# Side-chain changes in a nanobody against a DUF1573 domain-containing protein

Target, a DUF1573 domain-containing protein or possibly one domain of it: MKYFLAFIAVATFIGCDYADKTPPGTPLIPKEAFDSTKFTTIEWIDSTKDYGKITEGQKLDVSFRFKNTGDKPLIIRTVRPGCGCTAAEPPKEPVAPGGEGLIKASFNSQGREGHNSKDIYIEANTKGTQNHKVHFDVEVEKGK

Starting nanobody, numbered sequentially along the chain: EVQLVESGGGLVQAGGSLRLSCVASGITLSKYINAWYRQPPGNERDWVATIILDVTYYADSVKGRFTVSRDNAKNTLYLQMNSLEPEDTATYYCWDNYHEIWGQGTLVTVSS

Predicted structure:
């Protein structure tokens, strides 16, 4: 009990190491969630999309729906676009059994006139394979 | 105001038990990823246990001795610690992944 106050003071006064005390993103999803006994199954509702035509300079929001068809929480570990023109982050929330989730990404069309065919790689706690790929196409046209 | 407050730490003999509590205010713990971490003296913060949608995960060093649970009606995360060892001595922190917040910590000291 009497050391509780000392800990609070230490936490507030040791500001010199505060930069390396960011929340531990990696250990928050423990490797044990990716033990096969904790795996679920996934169904991609859409895994290939054609976004038609956009004007160069626009940012295109893309999304891919999936369903957790198993009996364990579905956890997206990583979302890695195949090029730097696309930005994505894994969802923070797990998807409950029977629930749906969404992979979101943003495509930057600047400097990308013409046909663009892009992959996004997903790693998840899923039976059969942990590695998944979704795909989109978009035609980038010059502005008026 | 949003915060997590740990309690239940203290001095205990090896082989003993403690139950830590983490009460959330300003947020709801239900169905988010919640975890316990610990920081031994002079060391980095280590993962202890995680609860995800009522499925529990444990570090190998605590498996079979520690149990994480959540009481949604009380908005409280628990860590039951049994068969405590001197190596379990640390400041224990609770974590809420969605809100990205830590508690202030509670010190557990296990003597031989």

All structures and binding effects described here are computed predictions, and none is an experimental measurement.

## Y98W

The starting nanobody is the parent, the best design so far against which each mutant is compared. Its Tyr98, in CDR3, lies against target Glu93, and Y98W enlarges this aromatic side chain. The change is predicted to be harmless but brings no gain, so the parent stays.

In a shifted pose, Trp98 touches target Lys92 as well as Glu93, and its backbone forms a hydrogen bond to Lys92. The extra contact evidently does little for the complex.

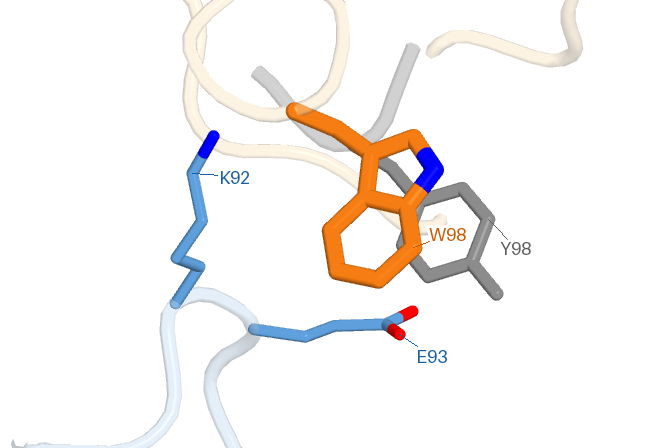
Y98W beside target Lys92 and Glu93, with the old side chain in gray, the new one in orange and target residues in blue. Only one of the repeated predictions is pictured each time, with dashes for its possible hydrogen bonds; some don't hold up in repeat predictions, and the text doesn't count them.

## Y57M and Y58K

Both changes replace CDR2 tyrosines. Tyr57 rests on target Pro30, Glu32, Ala33 and Lys38, while Tyr58 only grazes Glu32. The mutant comes out level in the prediction and is not kept.

The binder moves, placing Met57 on target Ala33, Phe34 and Lys38 and leaving Lys58 without a steady partner. Contacts elsewhere are both gained and lost. A flexible nonpolar chain seems able to stand in for the ring at position 57.

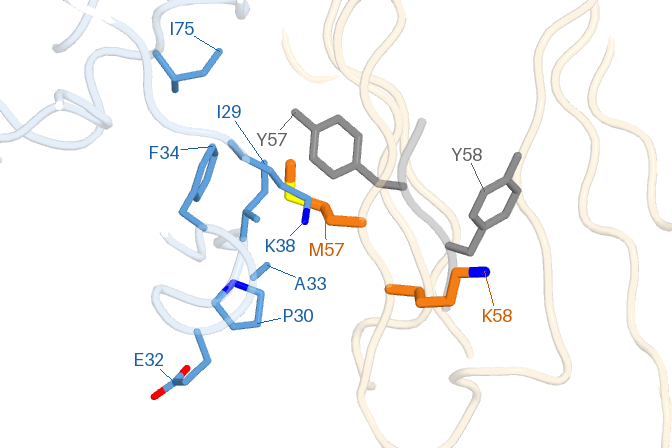
Y57M and Y58K, with target residues including Pro30, Glu32, Ala33, Phe34 and Lys38.

## L53A and Y98K

Leu53 in CDR2 sits against target Pro73, Pro94 and Ala96, and Tyr98 against Glu93. Shortening the first to alanine and making the second a lysine is predicted to be harmful, and the parent is retained.

The mutant has no reliable pose. Alanine may cover too little of the proline patch, or lysine may be unwelcome near target Lys92, but the two effects cannot be separated.

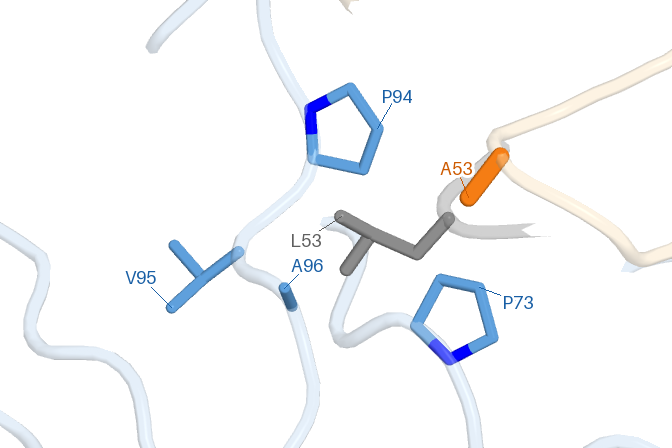
L53A beside target Pro73, Pro94, Val95 and Ala96.

## T50A and Y57P

In CDR2, Thr50 and Tyr57 both touch target Pro30, with the tyrosine also reaching Glu32, Ala33 and Lys38. Replacing them with alanine and proline is predicted to be harmless, without displacing the parent.

The pose shifts so that Ala50, Trp47 and Ile52 of the binder meet target Ile29, while Pro57 keeps Ala33 and Lys38. Closer packing around Ile29 may offset the lost tyrosine surface.

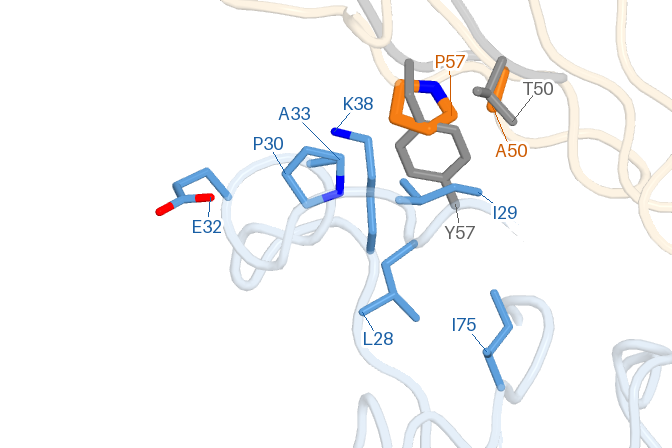
T50A and Y57P, with target residues including Ile29, Pro30, Ala33 and Lys38.

## L53Y and Y58F

L53Y puts an aromatic ring where leucine meets target Pro73, Pro94 and Ala96. Y58F removes the hydroxyl from a residue that scarcely reaches target Glu32. The pair is predicted neither to stabilize nor to destabilize the complex, and is set aside.

Tyr53 keeps the leucine's partners in a shifted pose and adds a hydrogen bond to the Pro94 backbone. Phe58 makes no lasting contact. Aromatic rings generally sit well on proline, which may explain the tolerance.

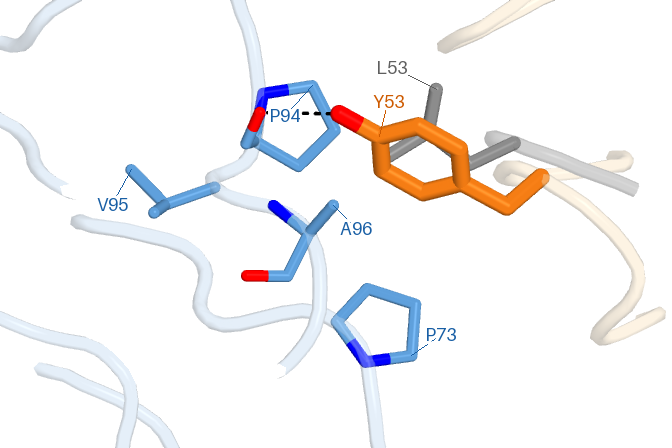
L53Y beside target Pro73, Pro94, Val95 and Ala96.

## T50D and L53V

Aspartate replaces Thr50, next to target Pro30, and valine shortens Leu53, next to target Pro73, Pro94 and Ala96. This mutant comes out behind in the prediction and is dropped.

No dependable pose emerges. A carboxylate is costly to bury against a nonpolar surface, and valine has less reach than leucine, so either change could be responsible.

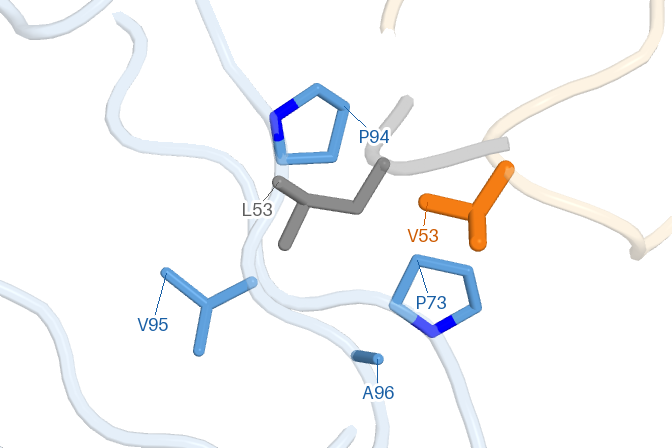
L53V beside target Pro73, Pro94, Val95 and Ala96.

## Y98G

Y98G removes the CDR3 side chain that lies on target Glu93. The change is predicted to stabilize the complex greatly, and the mutant becomes the parent.

Gly98 itself only brushes target Lys92, but the binder settles differently. Its Lys31 forms a salt bridge with Glu93, Tyr32 meets Lys92, and Trp47 meets Ala33. Meanwhile, binder Thr50 and Tyr57 leave target Pro30, and Tyr57 also leaves Glu32. Since tryptophan offers no advantage here, removing bulk or freeing the backbone probably lets the neighboring residues fit better.

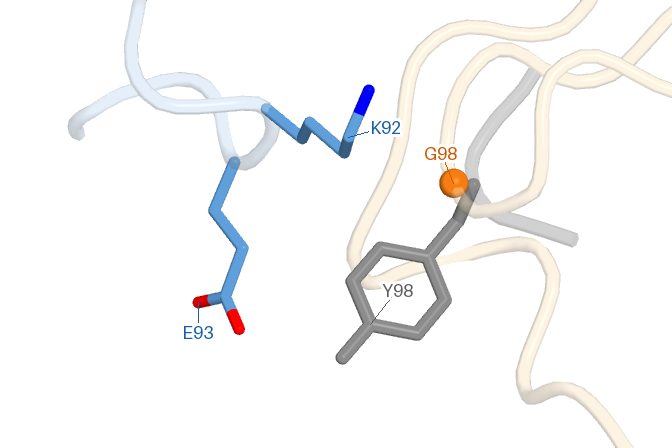
Y98G beside target Lys92 and Glu93.

## T50G

In the parent carrying Y98G, Thr50 has no consistent contact with the target. Reducing it to glycine is predicted to be helpful, and T50G is carried forward.

Gly50 makes only slight contact with target Ile29, but framework Trp47 now rests on that residue and framework Trp102 on target Pro23. The benefit probably comes from making room around Ile29. Alanine also allows Trp47 to reach it, although that paired mutant shows no net gain.

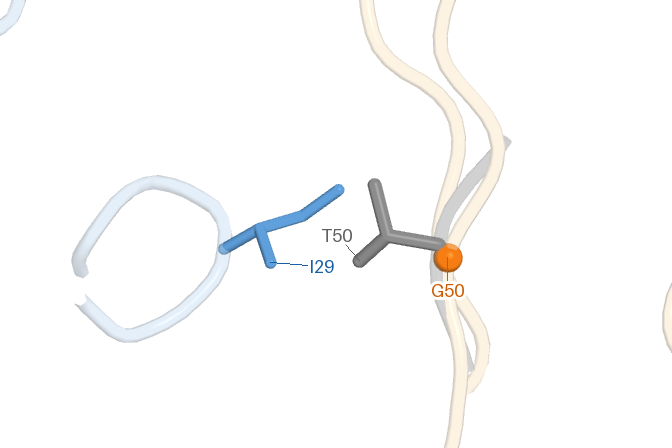
T50G beside target Ile29.

## L53M

Leu53 now touches target Pro73 and Ala96, and L53M gives it a longer, unbranched chain. The prediction puts the mutant level with the parent, so leucine stays.

Met53 extends to target Pro94 and Val95 as well, while binder Trp102 loses Pro23. The wider local contact yields no overall advantage.

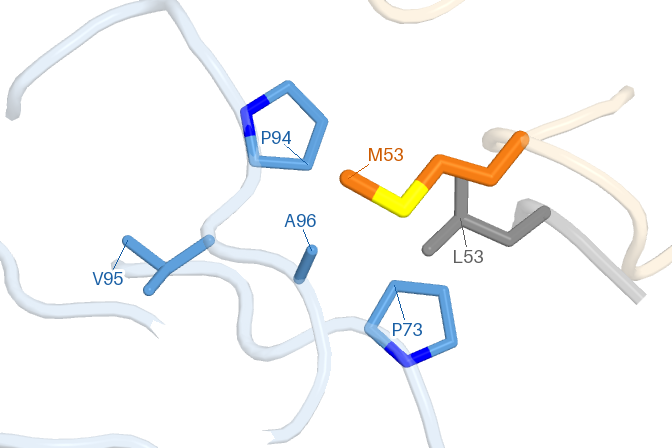
L53M beside target Pro73, Pro94, Val95 and Ala96.

## I51S and I52D

In CDR2, Ile51 barely reaches target Ile29, whereas Ile52 nestles among target Ile29, Pro73, Ile75 and Pro94. Changing them to serine and aspartate is predicted to destabilize the complex severely, and the mutant is discarded.

It cannot be placed on the target with confidence. A charge within the hydrophobic cluster around position 52 is the likelier cause, though Ser51 could also disturb the loop's support.

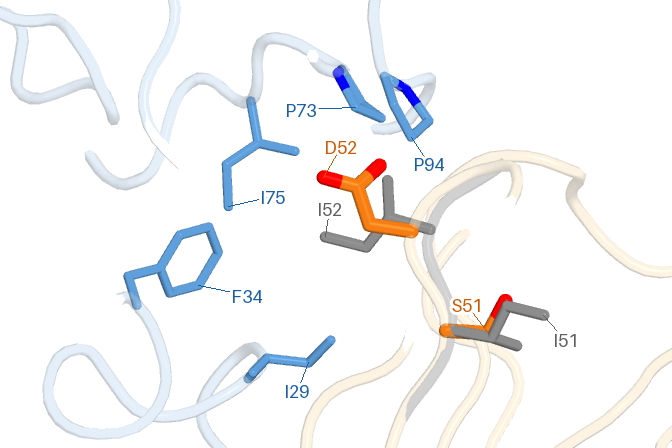
I51S and I52D laid onto the parent's pose, with target Ile29, Phe34, Pro73, Ile75 and Pro94.

## L53F

Phenylalanine replaces Leu53 against target Pro73 and Ala96. The change is predicted to be harmless, with no benefit that would replace the parent.

Like methionine, Phe53 adds target Pro94 and Val95. This patch appears to accept various large side chains without rewarding size beyond that of leucine.

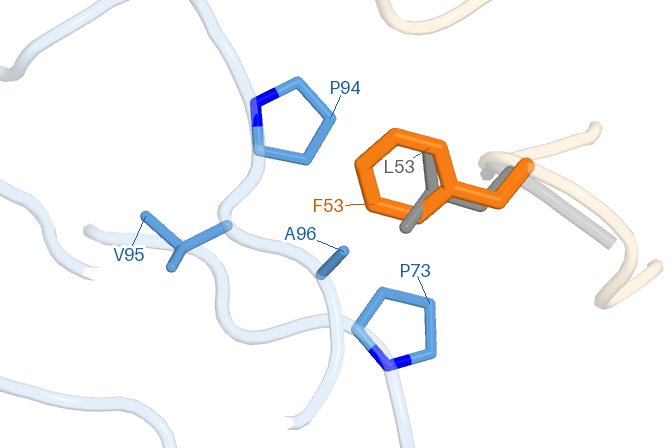
L53F beside target Pro73, Pro94, Val95 and Ala96.

## L53P and E100Y

L53P puts proline where leucine touches target Pro73 and Ala96. E100Y replaces a CDR3 glutamate that forms a salt bridge with target Lys92. The mutant comes out far behind in the prediction and is not adopted.

Pro53 touches only target Pro94, and Tyr100 lies on Pro23 and Lys92 without the charge pairing. Binder Gly98 gains a backbone hydrogen bond to Lys92, but Tyr32 loses both Lys92 and Glu93. Proline may distort CDR2, or the new ring may crowd out Tyr32.

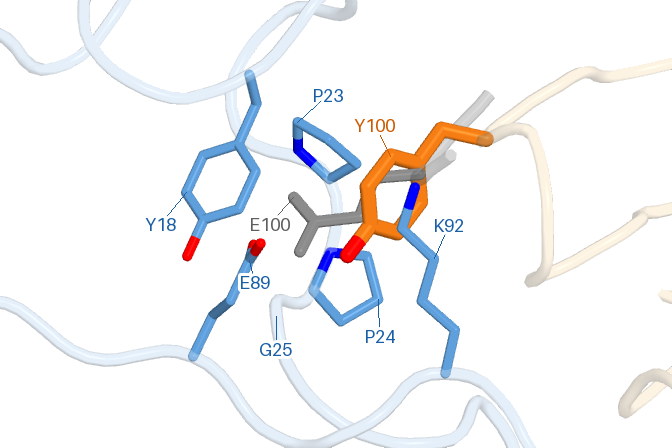
E100Y, with target residues including Pro23, Pro24 and Lys92.

## K31I

Lys31 in CDR1 only skims target Glu93 and Pro94 in the current parent. Its replacement by isoleucine is predicted to be harmful, so lysine is retained.

Ile31 is just as peripheral. Binder Leu53 gains target Pro94, but Asn97 loses its hydrogen bond to the backbone of target Lys92. That loss may matter, as may the removal of a positive charge near Glu93, which Lys31 pairs with in the model of Y98G.

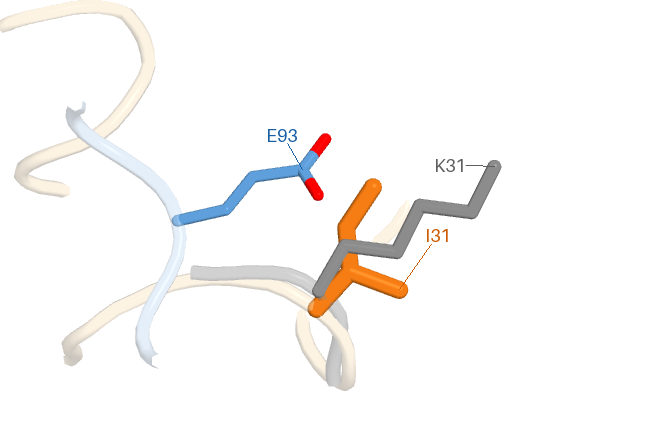
K31I beside target Glu93.

## W95I and E100D

In CDR3, Trp95 rests on target Thr26 and Glu100 pairs with target Lys92. Both become smaller, as isoleucine and aspartate. Together the changes are predicted to be helpful, and the mutant becomes the parent.

Ile95 meets target Pro23 and Leu28, and Asp100 trades the salt bridge for contact with Pro23. Binder Ala35 gains Leu28, Tyr37 gains Pro24, and Trp102 forms a hydrogen bond to the backbone of target Thr22. The smaller side chains may let this proline-rich loop lie closer to the framework, though neither change can be credited alone.

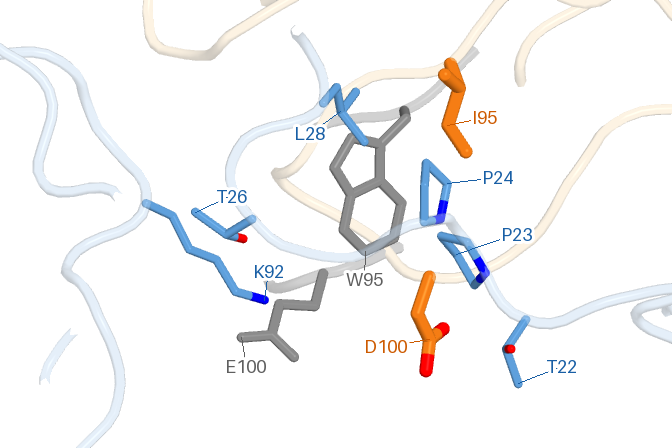
W95I and E100D, with target Thr22, Pro23, Pro24, Thr26, Leu28 and Lys92.

## I33F and N97W

Ile33 in CDR1 contacts target Pro27, Ile29 and Pro94. Asn97 in CDR3 touches target Leu28 and Lys92 and forms a hydrogen bond to the Lys92 backbone. Replacing them with phenylalanine and tryptophan is predicted to be very harmful, and the parent stands.

The pose shifts, leaving Phe33 without stable contact and Trp97 on target Pro27 and Leu28, its hydrogen bond gone. Binder Asp100 gains a salt bridge to Lys92, but Tyr32, Ala35 and Ile52 each lose contact area. One or both rings are probably too large for the space.

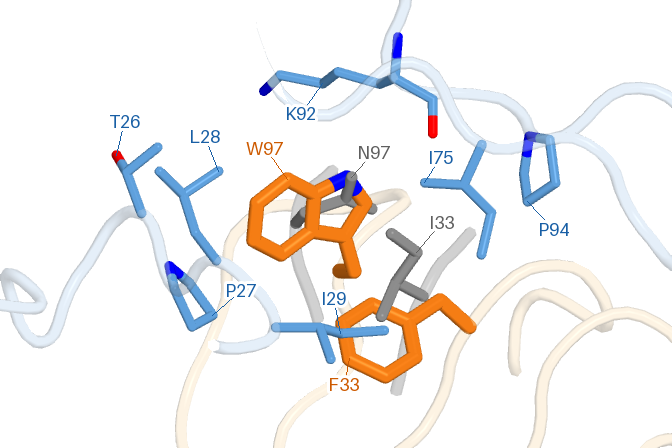
I33F and N97W, with target residues including Pro27, Leu28, Ile29, Lys92 and Pro94.

## What the predictions favor

The best design carries T50G, W95I, Y98G and E100D. It comes out far ahead of the starting nanobody in the prediction, with a confidently modelled interface.

Its sequence is: EVQLVESGGGLVQAGGSLRLSCVASGITLSKYINAWYRQPPGNERDWVAGIILDVTYYADSVKGRFTVSRDNAKNTLYLQMNSLEPEDTATYYCIDNGHDIWGQGTLVTVSS

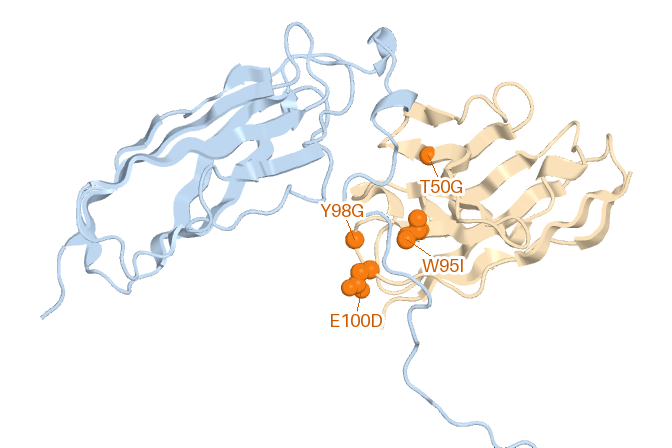
The final complex, with the target in pale blue, the binder in pale orange and the side chains that differ from the start as orange spheres.

The predictions favor a close, largely nonpolar fit to the target's proline-rich loops. Binder Ile33 and Ile52 cover target Ile29 and Pro94, with Ile52 extending to Phe34, Pro73 and Ile75. Binder Trp47 and Tyr57 lie on Ile29 and Ala33, although position 57 tolerates other nonpolar residues in paired mutants. Position 53 suits leucine or another large, mostly nonpolar side chain against target Pro73 and Ala96. Along the target stretch from Lys21 to Leu28, the interface rests on compact Ala35, Ile95 and Asp100 and on aromatic framework residues Tyr37 and Trp102.

Glycine is favored at binder positions 50 and 98, apparently because it lets neighbors approach. Near target Lys92 and Glu93, the models support keeping binder Lys31, Tyr32 and the hydrogen-bonding Asn97, while a salt bridge from position 100 appears dispensable.

Isoleucine at 31 is disfavored on its own. The other warnings come from paired changes and are less certain: aspartate at 50 or 52, serine at 51, alanine, valine or proline at 53, lysine at 98, and aromatic rings at 33, 97 or 100. Against this target, making room is predicted to help more than adding bulk.